Substitutions in a nanobody directed at a bacterial helicase

The target was a bacterial superfamily II DNA helicase, or a portion of it: MSDGQVFVIDRVVTKPGSARRFVDSYLAEYAPGARERGMTLRDVLVSPPIWFDDEVNTITITWTLPSVQAWWEMTWQGRPDPGLGEWWSRISDLVVERSRSFAAAAHDVDDLCDV

The starting nanobody, numbered sequentially rather than by an antibody scheme, was: QVQLVETGGGLVQPGGSLRLSCTASGFTVSLYPMNWVRQAPGKGLEWLSGIPPLGNLTYYADSVKGRFTISRDNAKNTLYLQMNSLQPDDTAVYFCAKETYNSGFEDDWLEGGIWGQGTQVTVSS

Co-folded model of the target and the binder:
């Protein structure tokens, strides 16, 4: 069983002027449940590092988990929770596009491929 | 071409058991996250169980934990759902689903996935 650290990376392009509201809502409303499901917040990055009033920002949020197993457990705890889908639907008013990636450090990948 | 075919549904009395099968063609089932979901009449989709790629660690929704068991037979490229202690609330169309690693949001976990046509399970006296 792999015990190497893995990452969940959310990339969110916010509508013009919406970046600060998105970040505030994400941290206040989404992040507590994400922590309960086993994720540890590493970074919240705003690109460019200016809260635009009339242009888009890209927000990158990085979470860590201690293993691939923890990632499956986190993922499958969230699926039956209708409140998470409802939250993403509500926040979509602030969002142009979003994606989530599951990743590991390149040097760990060989040890993790067997899961 | 990628296909999933579910079989094994039918009519069963309360307390009974059924074993569902899902045979994949066009891809290797052990290399992808595979899931069982169901849709009861007039309801949305309910996720039931998942099995990770290459591993055998499994996870279950609370509604079926202890009664249902997901498994696979890699030689037959087939996923299974053993269902025990069936009750009328288990009546639904059951689907197996392939998912991808890159649709991991809680509201969009099946994006880009492949579904079968489903198999009907009816639990009735």
């Amino acid at each position: 069983m792999s015990d190497g650290q893995v990452f969940v990376i959310d990339r969110v392009v916010t509508k013009p002027g919406s970046a600060r509201r998105f970040v505030d809502s994400y941290l206040a409303e989404y992040a507590p449940g994400a922590r309960e499901r086993g994720m540890t917040l590493r970074d919240v990055l705003v690109s460019p590092p200016i809260w635009f009033d009339d242009e888009v920002n890209t927000i990158t949020i990085t979470w860590t988990l201690p293993s691939v197993q923890a990632w499956w457990e986190m993922t499958w705890q969230g699926r039956p929770d209708p409140g998470l889908g409802e939250w993403w639907s509500r926040i979509s008013d602030l969002v142009v596009e979003r994606s989530r990636s599951f990743a590991a450090a390149a040097h760990d990948v060989d040890d993790l491929c067997d899961v | 071409q990628v296909q999933l075919v579910e079989t094994g549904g039918g009519l069963v009395q309360p307390g009974g058991s059924l074993r569902l099968s899902c045979t994949a063609s066009g891809f290797t089932v052990s290399l992808y996250p595979m899931n069982w979901v169901r849709q009861a009449p007039g309801k949305g989709l309910e996720w039931l169980s998942g099995i990770p790629p290459l591993g055998n660690l499994t996870y279950y929704a609370d509604s079926v934990k202890g009664r249902f068991t997901i498994s696979r037979d890699n030689a037959k490229n087939t996923l299974y759902l053993q269902m025990n202690s069936l009750q009328p609330d288990d009546t639904a169309v059951y689907f197996c689903a392939k998912e991808t690693y890159n649709s991991g949001f809680e509201d969009d976990w099946l994006e880009g996935g492949i579904w079968g046509q489903g198999t009907q399970v009816t639990v009735s006296s």

All structures and effects on binding described here were computed, not measured in a laboratory.

The first mutant had glutamine in place of Leu54, a CDR2 residue that grazed the target's Cys113, Asp114 and Val115. The substitution left the predicted interaction undisturbed. Gln54 rested against target Asp114 without evident benefit, and the starting design remained the parent sequence.

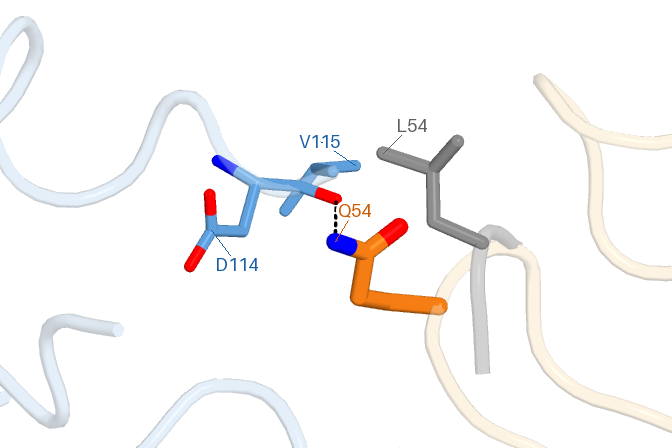
Glutamine (orange) in place of Leu54 (gray), with target Asp114 and Val115 (blue) and the old binder laid onto the new pose. Here and below, any dashes link polar atoms that lie close in one sampled model; the discussion ignores those that don't recur across predictions.

In CDR3, glutamate replaced Asp107, which lay against target Trp88 and formed a salt bridge with target Arg98. With this change, the modelled association seemed to deteriorate. The binder could not be placed reliably, so its contacts offered no explanation, although conserving the charge was evidently not enough.

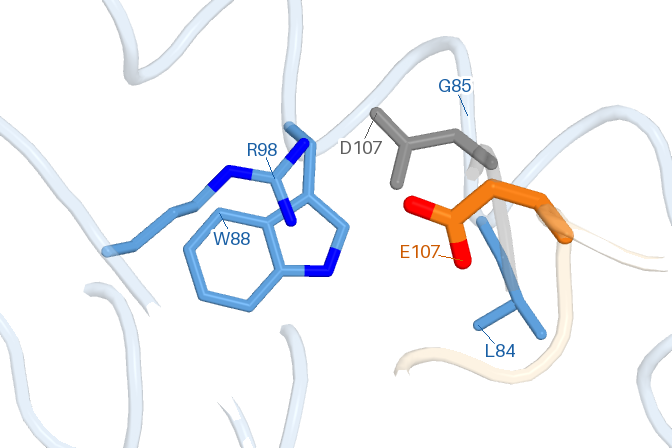
Glutamate in place of Asp107, with target Leu84, Gly85, Trp88 and Arg98.

Methionine was tried in place of Tyr101, a CDR3 residue touching the target's Trp72 and Phe102. This mutant was predicted to bind about as well as the parent sequence. Met101 kept only the tryptophan contact, suggesting that an aromatic ring was dispensable here.

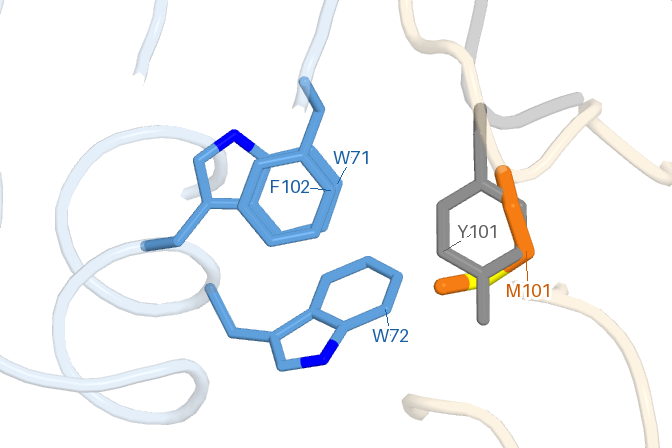
Methionine in place of Tyr101, with target Trp71, Trp72 and Phe102.

Alanine in place of the same Tyr101 removed most of the side chain that met those two target rings. The mutant roughly matched the parent sequence in computed binding. Ala101 made no lasting contact with the target, so this side chain probably contributed little.

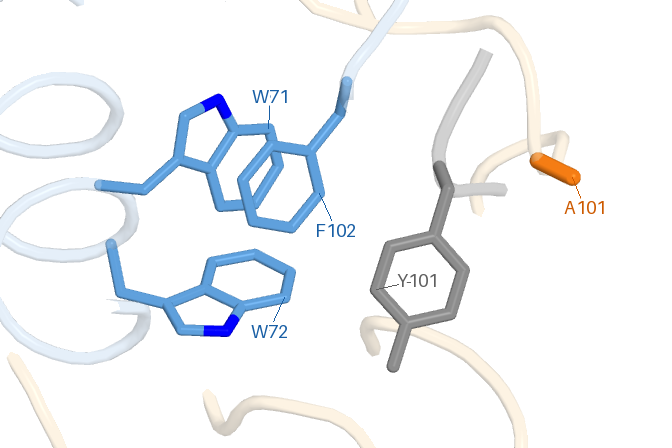
Alanine in place of Tyr101, with target Trp71, Trp72 and Phe102.

Serine next replaced Pro52, which sat in CDR2 against target Trp72 and Trp76. The substitution greatly reinforced the predicted interaction, and the mutant became the parent sequence. Ser52 touched target Val115 and hydrogen-bonded to its backbone. The binder's Leu54 gained a backbone-to-backbone hydrogen bond with that valine and a contact with target Asp114, its Leu57 reached target Glu73, and its Pro53 left target Trp72. Exchanging a rigid ring for a small hydroxyl side chain probably let the loop settle against the end of the target chain.

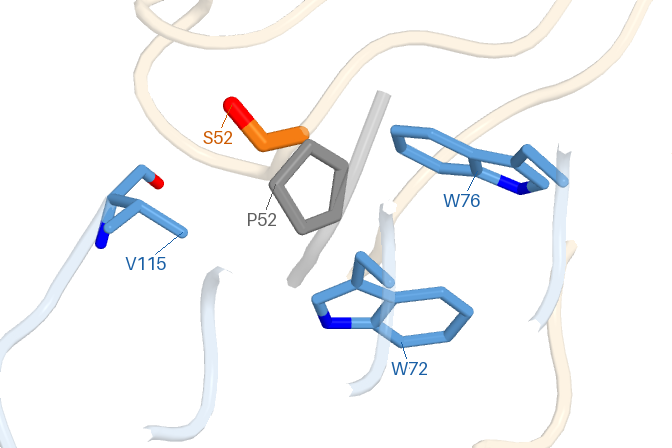
Serine in place of Pro52, with target Trp72, Trp76 and Val115.

Aspartate was then put in place of Asn56, a CDR2 residue resting on target Val115. Association appeared to weaken in the model. Asp56 hydrogen-bonded to target Gln69 instead, while the binder's Ser52 lost its packing against target Val115 and its Leu54 lost both recently gained interactions. The added negative charge may have turned the loop away from the target's acidic tail.

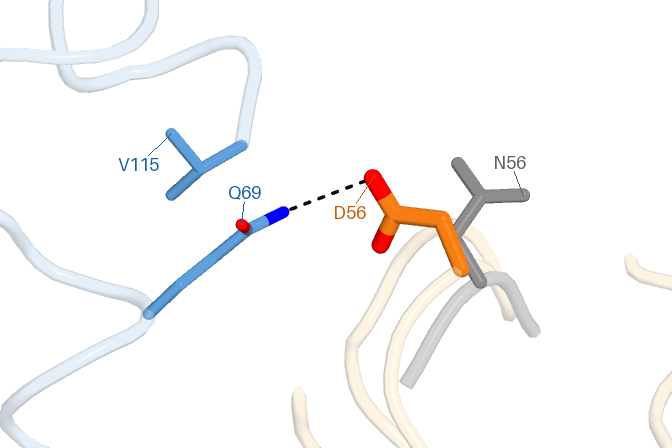
Aspartate in place of Asn56, with target Gln69 and Val115.

In CDR1, glutamine took the place of Pro33, which leaned on target Trp72. This mutant was expected to bind worse. Gln33 kept that contact and both touched and hydrogen-bonded to target Trp76, but the binder's Leu57 and Tyr59 parted from target Glu73 and Gln77, respectively. Accommodating a longer polar side chain apparently cost more than its hydrogen bond returned.

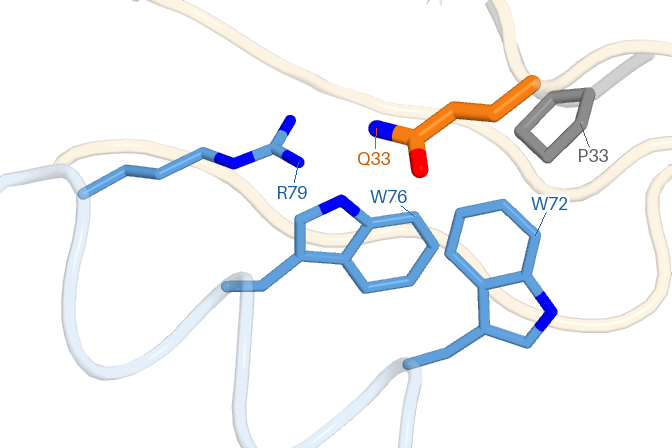
Glutamine in place of Pro33, with target Trp72, Trp76 and Arg79.

Another mutant carried aspartate in place of Pro33, the neighbor of target Trp72. It fell far short of the parent sequence in predicted binding. Asp33 still met the tryptophan, but the binder shifted, its Asn35 losing a hydrogen bond to target Arg79 and its framework Trp47 leaving target Arg79 and Pro80. A carboxylate was probably costly to bury against this aromatic surface.

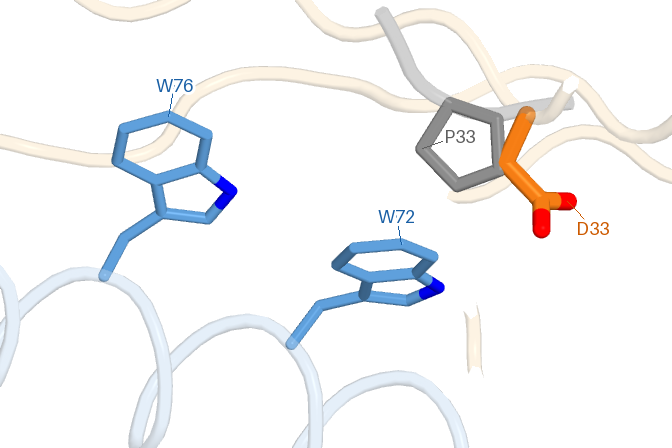
Aspartate in place of Pro33, with target Trp72 and Trp76.

Leucine was introduced in place of Gly104, a CDR3 residue that only brushed target Arg100. The substitution strengthened the computed interaction and joined Ser52 in the parent sequence. Leu104 lay against target Phe102, presumably supplying hydrophobic contact where glycine had no side chain to offer.

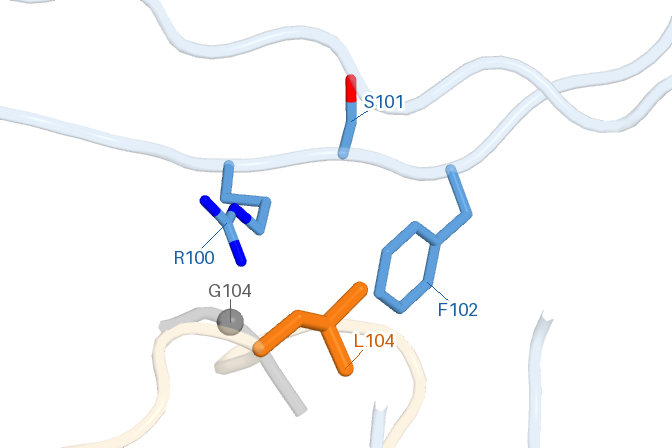
Leucine in place of Gly104, with target Arg100, Ser101 and Phe102.

Phenylalanine replaced Leu57 of CDR2, which at this stage contacted target Gln69 and Trp76. The modelled association seemed to hold, and leucine was retained. Phe57 additionally reached target Trp72 and Asp114, and the binder's Ser52 moved its hydrogen bond to that aspartate. Both hydrogen bonds from binder positions 52 and 54 to target Val115 were lost, so gains and losses may have cancelled.

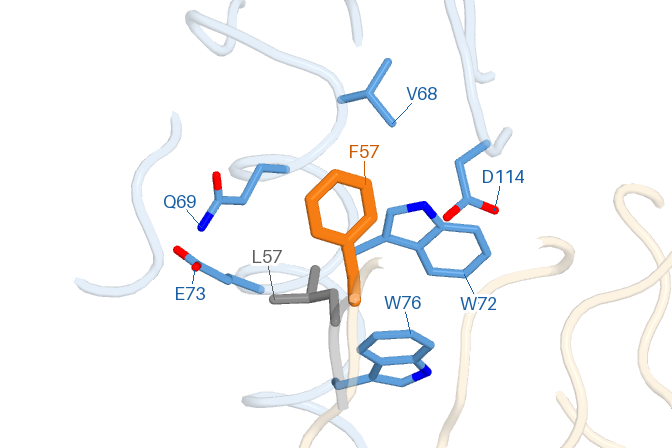
Phenylalanine in place of Leu57, with target Gln69, Trp72, Trp76 and Asp114 among the residues drawn.

Valine was tried in place of Thr58, a CDR2 residue in glancing contact with target Trp76. The mutant was predicted to bind much as before and was not carried forward. Val58 had no persistent partner on the target, consistent with a position at the margin of the interface.

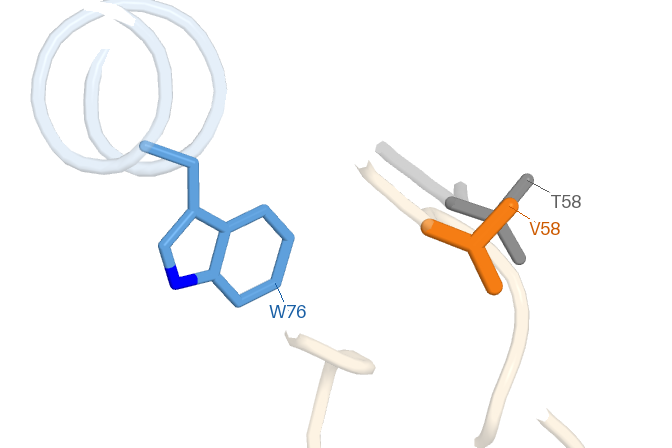
Valine in place of Thr58, with target Trp76.

Arginine took the place of Phe105, whose ring projected from CDR3 among target Asp10, Trp88, Arg98, Ser99 and Arg100. This mutant underperformed the parent sequence in computed binding. Arg105 lacked the ring's packing and brought a positive charge close to target Arg98, and both effects probably contributed.

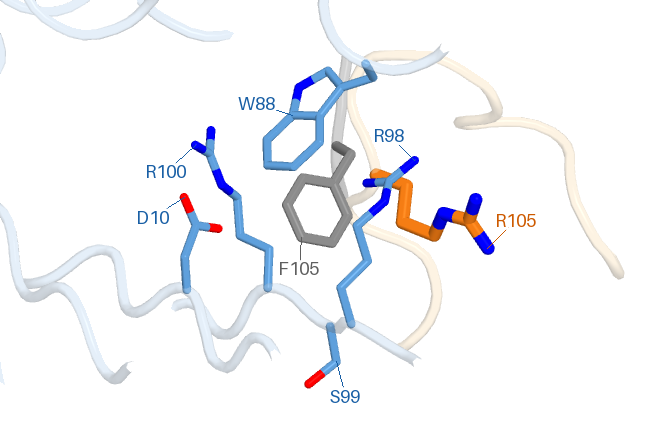
Arginine in place of Phe105, with target Asp10, Trp88, Arg98, Ser99 and Arg100.

Glutamate then replaced Ser52, the CDR2 residue hydrogen-bonded to the backbone of target Val115. The substitution severely undermined the predicted interaction. Glu52 instead touched target Val68 and hydrogen-bonded to target Trp72, while the binder's Asn35 and Trp47 lost their hold on target Arg79 and its Leu54 left target Asp114. Taken with the proline result, this suggested a site suited to a small, uncharged hydrogen-bonding residue.

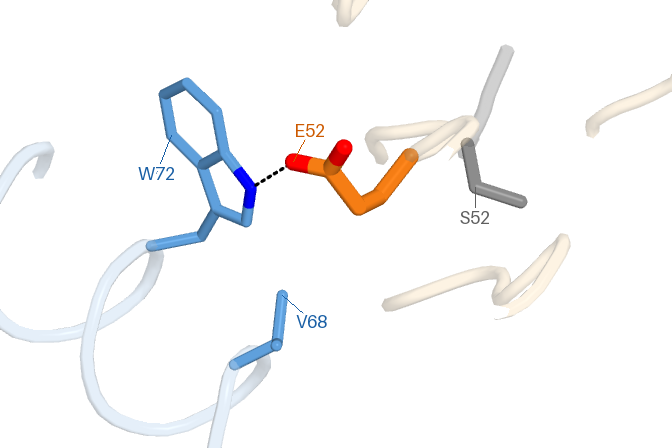
Glutamate in place of Ser52, with target Val68 and Trp72 and the old binder laid onto the new pose.

Glutamine in place of Asn35 lengthened the CDR1 amide that hydrogen-bonded to target Arg79. Association appeared essentially unchanged in the model, and asparagine stayed. Gln35 scarcely reached the arginine, implying that this hydrogen bond alone mattered little.

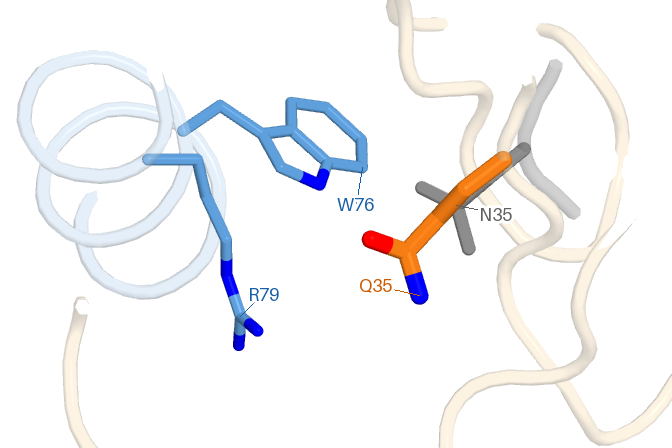
Glutamine in place of Asn35, with target Trp76 and Arg79.

Alanine was put in place of Pro33, still resting on target Trp72. This mutant was expected to bind better and became the parent sequence. Ala33 preserved the contact, and the binder's Leu57, Tyr101 and Leu104 gained contacts with target Trp72, Phe102 and Trp71, respectively. Unlike glutamine or aspartate, a small nonpolar residue may have let the neighboring loops close around these rings.

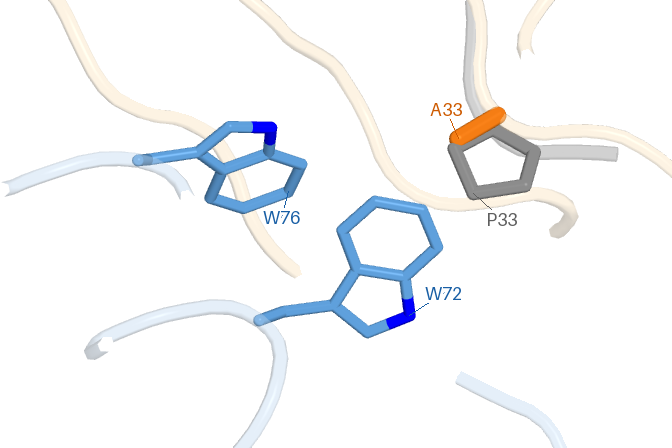
Alanine in place of Pro33, with target Trp72 and Trp76.

Aspartate replaced Glu99, a CDR3 residue that touched target Trp72 and formed a salt bridge with target Arg79. The mutant was about level with the parent sequence in predicted binding and was not adopted. Asp99 maintained both interactions, so the shorter acid apparently had sufficient reach.

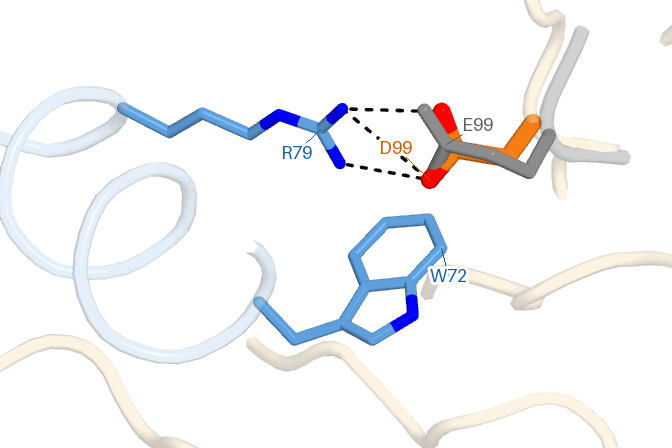
Aspartate in place of Glu99, with target Trp72 and Arg79.

Methionine in place of Glu99 put a neutral side chain where the acid had met target Trp72 and Arg79. The substitution greatly weakened the computed interaction. Met99 lay against target Trp71 and Trp72, but the salt bridge was gone, as was the hydrogen bond from binder Asn35. A new bond from the backbone of binder Phe105 to the arginine did not compensate. Since either acid had served, negative charge was probably the requirement.

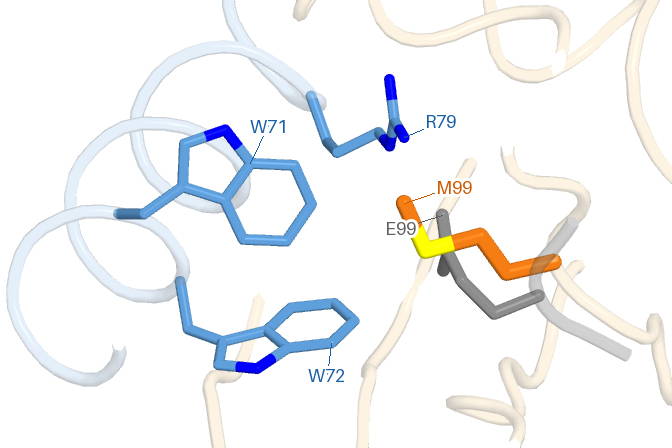
Methionine in place of Glu99, with target Trp71, Trp72 and Arg79.

The best design carried alanine in place of Pro33, serine in place of Pro52 and leucine in place of Gly104. Its interface was modelled with confidence, and it was predicted to bind far better than the starting nanobody.

Its sequence was: QVQLVETGGGLVQPGGSLRLSCTASGFTVSLYAMNWVRQAPGKGLEWLSGISPLGNLTYYADSVKGRFTISRDNAKNTLYLQMNSLQPDDTAVYFCAKETYNSLFEDDWLEGGIWGQGTQVTVSS

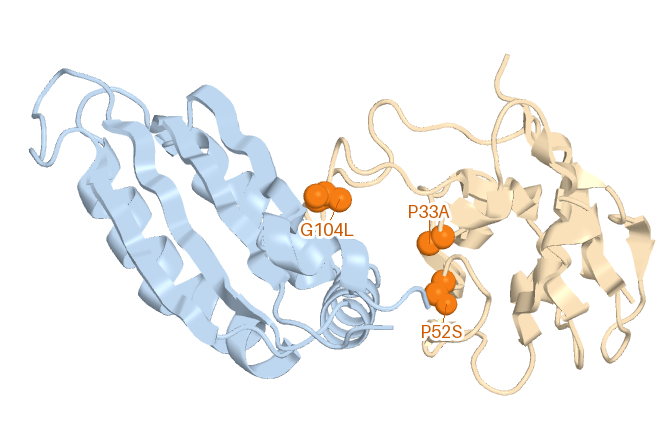
The final complex, with the target pale blue, the binder pale orange and the binder's Ala33, Ser52 and Leu104 side chains as orange spheres.

Against this target, the predictions favored a CDR3 that paired acids with arginines: glutamate or aspartate at position 99 for target Arg79, and aspartate rather than glutamate at 107 for target Arg98. The binder's Glu106 bridged target Arg37 and Arg100 but was never varied. Among these charges, the predictions favored hydrophobic packing, with phenylalanine at 105 beside target Trp88 and leucine at 104 against target Phe102. In the other loops they favored small residues, nonpolar alanine at 33 against target Trp72 and hydrogen-bonding serine at 52 beside target Val115. The binder's Trp47 and Tyr59, also untested, covered target Trp76.

Binder positions 35, 54, 57, 58 and 101 tolerated the substitutions tried without gaining from them. Predicted binding suffered from glutamine or aspartate at 33, an acid at 52 or 56, a positive charge at 105 and loss of the charge at 99, even where the mutant formed a new hydrogen bond.